Biochemist: The target is an Mga helix-turn-helix domain-containing protein from Bacillota, possibly just one domain of it, and the binder is an antibody Fv.

Target sequence: MQAQNFMRVEEVAQELGISKSHAYKVIHKLNAELREKGYLTISGRVNRNFFMEKFCYGKTGKED

Starting Fv: VH: QVQLVESGGVVVQPGGSLRLSCAASGFTFSDSHMHWVRQAPGKGLEWVSLILDFDNIKHYSDSVKGRFTISRDNSKNSLYLQMNSLRTEDTALYYCAKESDSDSSSITLDAWGQGTLVTVSS VL: QSVLTQPPSASGTPGQRVTISCSGSSANIGRYYVNWYQHLPGTAPKLLIYSSSSRPSGVPDRFSGSKSGTSASLAISGLQSEDEADYYCAALYNSDTYVFGGGTKLTVL

Backbone model:
């Protein structure tokens, strides 16, 4: 694993334009889904590729 | 310069309670994840607990879960460890440690205090 | 017993190369980076290696780390008397807990 593979809350908050408190809730929900799928998680951080898939491909476009 | 200064270690009886403090300076405390690590006499380092930089996300080793509570007050640049139901095996030097905020893929403790000694004995 | 297994001791003479092993599992070293800490009793522990193989500023390049599968190794080349210390590997475990190895006391003969 490399450092670029995970996003800290500051980066998630900046990318989504939300508070750090809200970004932690987003991270928690994404990591719950990842754990159900058997993927690697780190508490309080989120896999970059999964985040980008959920918010930068298909899903973010529908809600903006 | 990062500084972490632990305090509150004393002699206490089994079953008792004790609160440790760690005063932080030289970095943005509210952006840093914080840890407690301990070392029992003659033994190695044992991770105790962590708290993220915001709110209520906390994790504990199995050896202290249910008895210890980590907390922080970002307005005071302070980290705390509330220790309840103390046992003789909790006797240790307790370190406060700062997690690096530049490494997102691992937990790296890049600054440590000098420790505060807790002795649990009858 | 520690989740991460290290030999309890290691030794070498000045100028030699010494390695210290750290054996874990797929729940820790197999998934997460390994860090190494140097600890001289009576002082605070010191970060020696992070992200399995990177050195913080101020750590000499004779210290190196590596990881393969579920094991990691710390190598110290050009051994010096001041390298006599306790050495701990550490890694994240199951996404939310941190674990240290049992520690290795390095003696410089």

Where is the site?

Structural biologist: It spans the target's N-terminal stretch through E10, a helical patch with K20, S21 and Y24, and the region from R35 to R45. Antibody residues carry VH or VL and are numbered sequentially along each chain; the rest are the target's. Every structure and binding effect here is computed, not measured.

Biochemist: Would one expect VH S100N + VL R31F to bind less well than the starting design?

Structural biologist: No, far better binding is predicted, and this candidate becomes the parent. In CDR-L1, VL R31 lies against L40, while phenylalanine reaches both L40 and F6, plausibly suiting that hydrophobic pair. In CDR-H3, VH N100 loses the serine's backbone hydrogen bond to R8, but VH D101 gains one. This candidate alone cannot divide the credit between the substitutions.

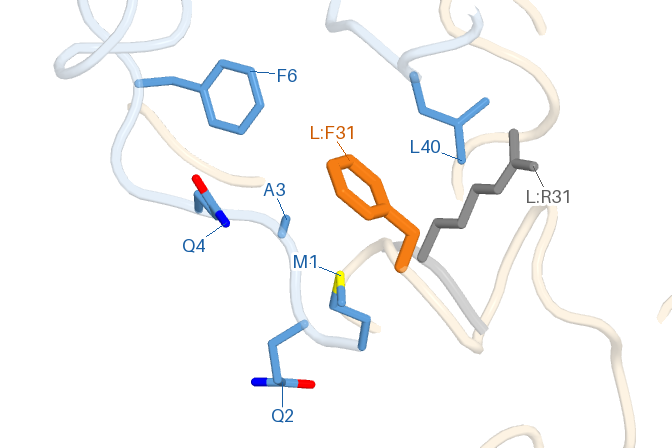
VL R31F near target M1, Q2, A3, F6 and L40, with the old side chain gray, the new one orange and target residues blue. Here and below, any dashes link polar atoms that lie close in one sampled model; the text follows the consensus of the predictions, so the two can differ.

Biochemist: Does VH S104D compromise binding?

Structural biologist: Yes, severely, in the prediction. The CDR-H3 serine hydrogen-bonds to the F6 backbone and, through its own backbone, to R45. Aspartate gives up both for a salt bridge with R8, apparently a poor exchange.

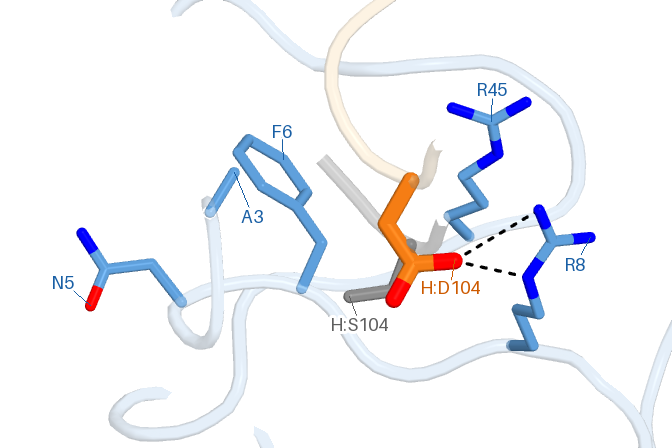
VH S104D with target F6, R8 and R45.

Biochemist: Does VL L92I improve complementarity?

Structural biologist: Yes, predicted binding improves, so it is carried forward. Both side chains rest against I42 from CDR-L3, and VH E99 regains a salt bridge with R8. Isoleucine's branching may fit better, though its own contact partner is unchanged.

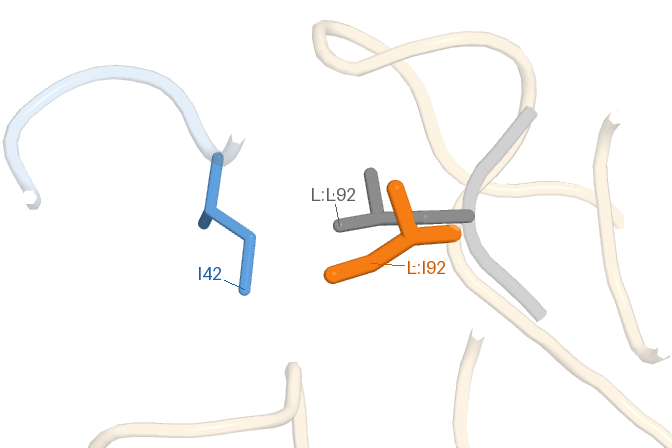
VL L92I beside target I42.

Biochemist: Is VL S95I predicted to bind less well than the parent?

Structural biologist: Yes, much weaker binding is predicted. This CDR-L3 serine hydrogen-bonds to T41's side chain and backbone, and pairs backbone to backbone with S43. Isoleucine touches R35 and T41 but makes none of those bonds, which probably accounts for the drop.

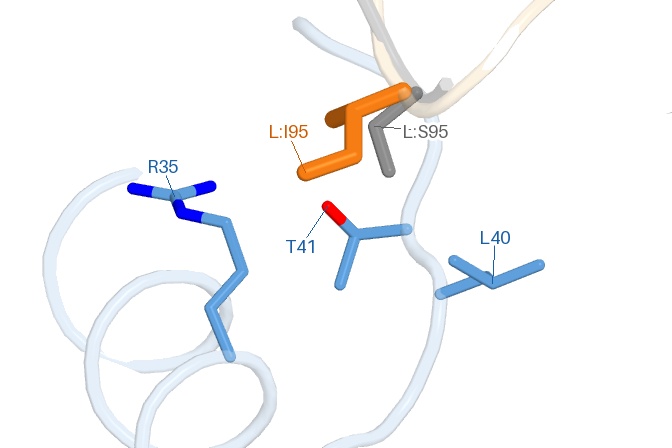
VL S95I with target R35, L40 and T41.

Biochemist: Is VH S105N detrimental?

Structural biologist: No, it is a predicted improvement and joins the parent. The serine only grazes the target, whereas asparagine sits against Q4 and hydrogen-bonds to the backbone of N5 and F6. The longer amide seems to reach this loop better, although VH S104 loses its own bond to F6.

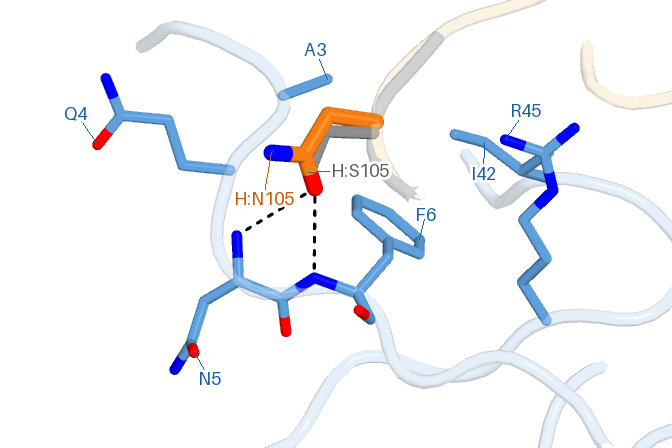
VH S105N among target Q4, N5 and F6.

Biochemist: Does VH F54G make for a better fit?

Structural biologist: No, computed binding is about the same, and the parent stands. The CDR-H2 ring covers K20, S21 and Y24, while glycine scarcely reaches Y24. Either that packing adds little, or a new hydrogen bond from VH H33 to R8 helps offset it.

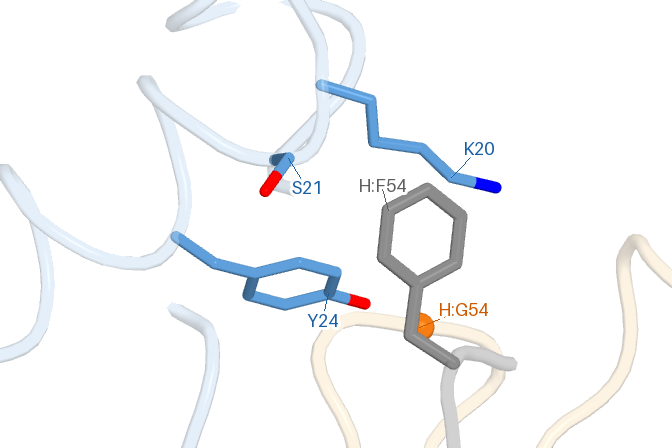
VH F54G facing target K20, S21 and Y24.

Biochemist: Should we expect VL P56A to bind less well?

Structural biologist: No, comparable binding is expected, and it is not kept. Neither proline nor alanine makes a steady target contact from this CDR-L2 position.

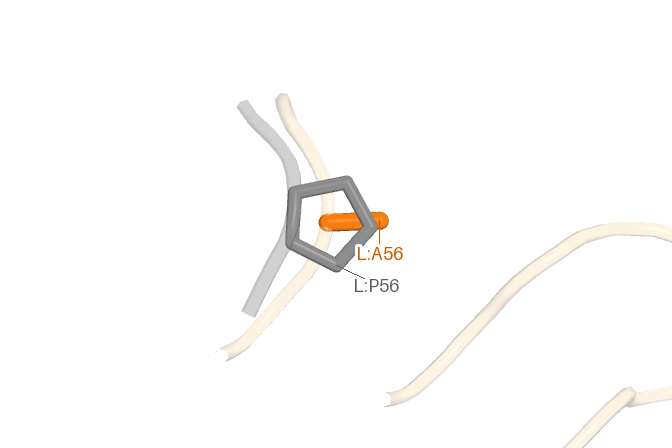
VL P56A, with no target residue close enough to draw.

Biochemist: Does VH S104V cost any binding?

Structural biologist: Yes, it is predicted to weaken it. Valine keeps the R8 contact and the backbone bond to R45, but loses the serine's packing against F6. Since aspartate also fares badly, I infer that this spot prefers something small over either added charge or branching.

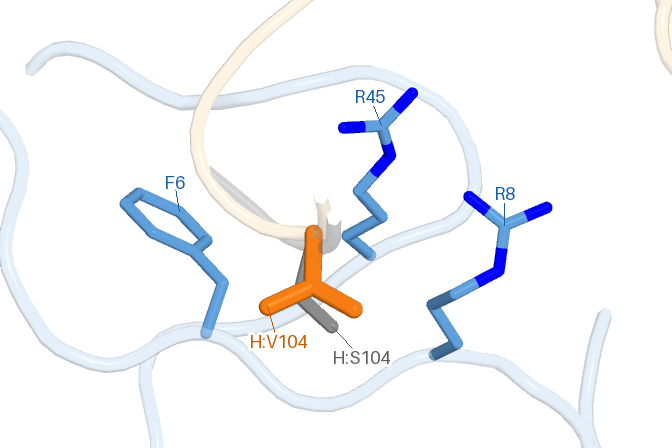
VH S104V with target F6, R8 and R45.

Biochemist: Does VH S106N improve the interface?

Structural biologist: No, modelled binding is essentially unchanged, so serine stays. Both residues hydrogen-bond to R45 through their backbone, which presumably leaves the side chain some freedom.

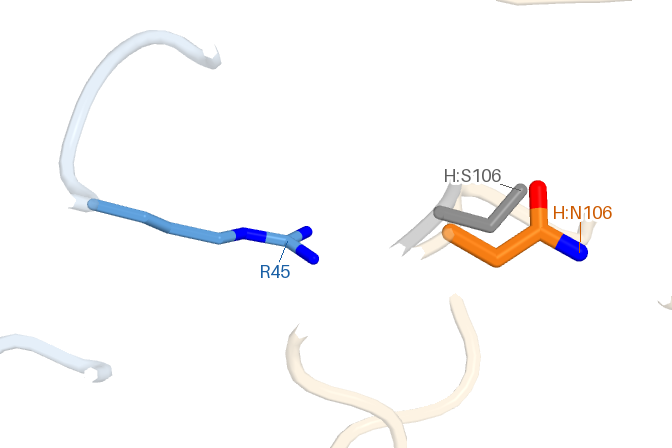
VH S106N beside target R45.

Biochemist: Would one expect a loss of binding with VH D53Y?

Structural biologist: Yes, a large one is predicted. The CDR-H2 aspartate, although near the like-charged E10, forms a salt bridge with K20 and both touches and hydrogen-bonds to Y24. Tyrosine trades all that for a hydrogen bond to E10, and VH L52 loses Y24 too. The aspartate may anchor this loop.

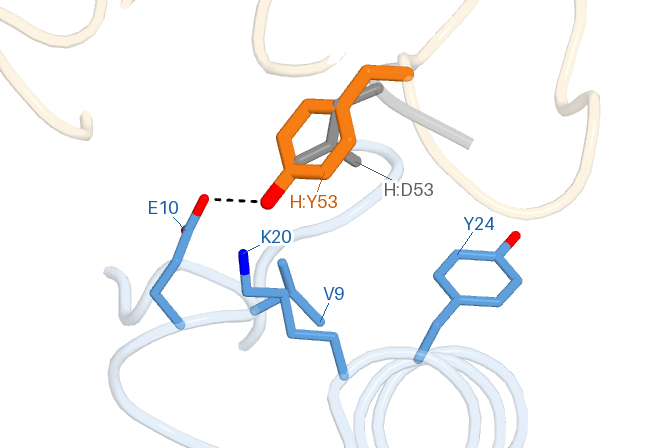
VH D53Y with target E10, K20 and Y24.

Biochemist: Does VL S95K compromise binding?

Structural biologist: Yes, the predicted loss is large. Lysine preserves the backbone pairing with S43, but drops the T41 bonds and brings positive charge close to R35. Losing the T41 hydrogen bonds is what it shares with isoleucine, so that is the likelier common cause.

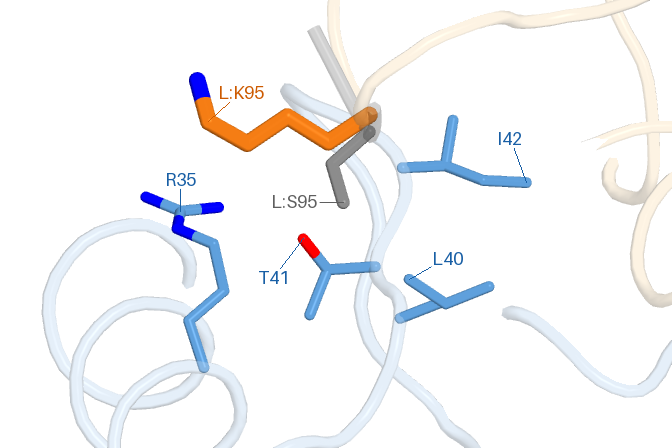
VL S95K near target R35, T41 and I42.

Biochemist: Does VH N100S + VL P56A improve complementarity?

Structural biologist: No, predicted binding worsens. The restored serine recovers its backbone bond to R8, yet VH D103 loses one to R45, and VL A56 still has no steady contact. Because VL P56A alone is neutral, VH N100 probably helps, perhaps by shaping CDR-H3, since it hardly meets the target.

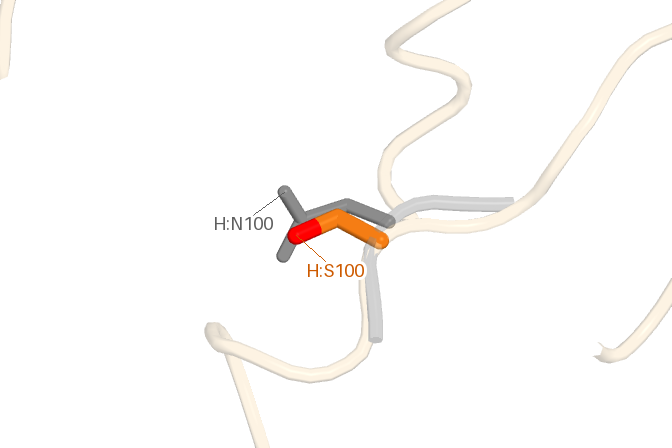
VH N100S, with no target residue near enough to show.

Biochemist: Would VH D53N be expected to bind less well than the parent?

Structural biologist: Yes, far less well, by the prediction. Asparagine is similar in size but uncharged, and it loses the K20 salt bridge and the Y24 contacts, merely brushing E10. Together with the tyrosine result, that suggests the carboxylate itself matters.

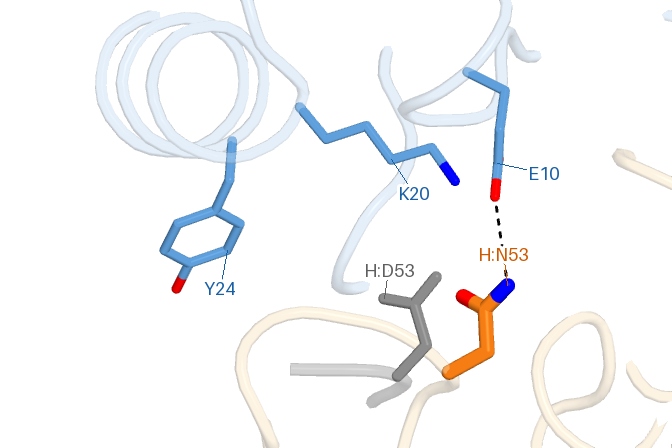
VH D53N with target E10, K20 and Y24.

Biochemist: Does VL F31Y hurt binding?

Structural biologist: No, it roughly matches the parent in the prediction, and phenylalanine stays. Tyrosine loses F6 but retains packing with M1, Q2, A3 and L40, and the backbone bonds to Q2 and A3. Either ring seems to serve.

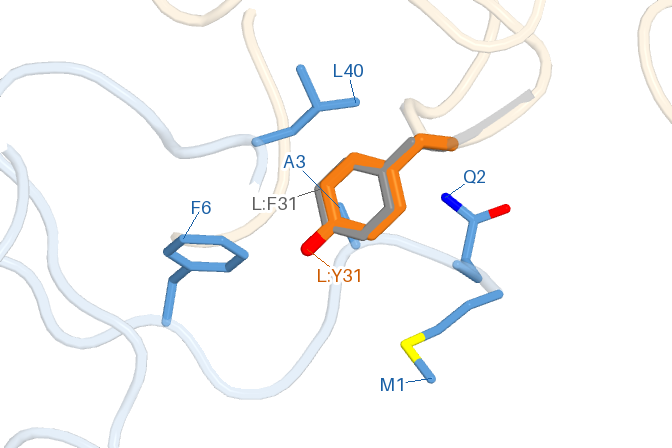
VL F31Y among target M1, Q2, A3, F6 and L40.

Biochemist: Does VL G30Y give a better fit?

Structural biologist: No, computed binding is far worse. Glycine just skims M1, and tyrosine finds no steady contact, while neighbouring VL F31 loses its hold on M1 and Q2. CDR-L1 may need glycine's small size or flexibility to position that ring.

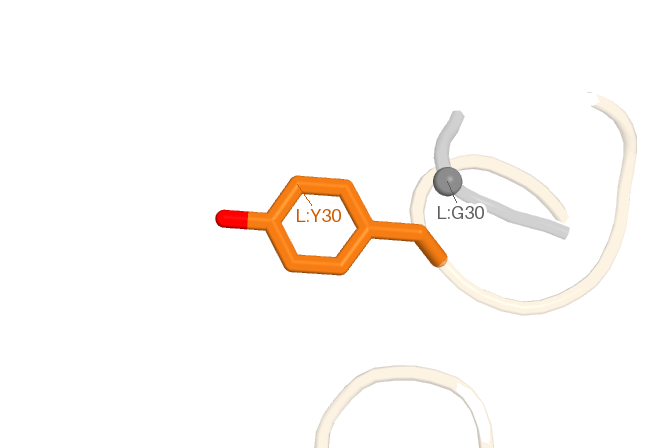
VL G30Y, with no target residue within drawing range.

Biochemist: Which design comes out best overall?

Structural biologist: The one carrying VH S100N + VH S105N + VL R31F + VL L92I. It is predicted to bind far better than the start, with a confidently modelled interface.

Final Fv: VH: QVQLVESGGVVVQPGGSLRLSCAASGFTFSDSHMHWVRQAPGKGLEWVSLILDFDNIKHYSDSVKGRFTISRDNSKNSLYLQMNSLRTEDTALYYCAKENDSDSNSITLDAWGQGTLVTVSS VL: QSVLTQPPSASGTPGQRVTISCSGSSANIGFYYVNWYQHLPGTAPKLLIYSSSSRPSGVPDRFSGSKSGTSASLAISGLQSEDEADYYCAAIYNSDTYVFGGGTKLTVL

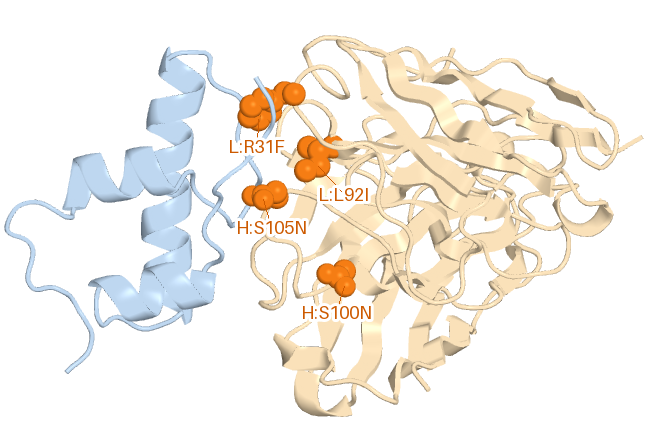
The whole final complex, with the target pale blue, the binder pale orange and side chains that differ from the start as orange spheres.

Biochemist: So what does this target want from a binder?

Structural biologist: At its N-terminal stretch, the predictions favor an aromatic ring at VL 31, also reaching L40, with glycine beside it at VL 30. In CDR-H3 they favor asparagine at VH 105 to bond with the target's backbone, a small serine at VH 104, and probably asparagine at VH 100. They also favor aspartate at VH 53 for K20 and Y24, isoleucine at VL 92 against I42, and serine at VL 95 for T41.

VH 54, VH 106 and VL 56 tolerate the substitutions tried, without predicted gain. The changes to avoid are removing the charge at VH 53, adding bulk at VL 30, and replacing the serines at VH 104 and VL 95 with larger hydrophobic or charged side chains, even where a new salt bridge is on offer.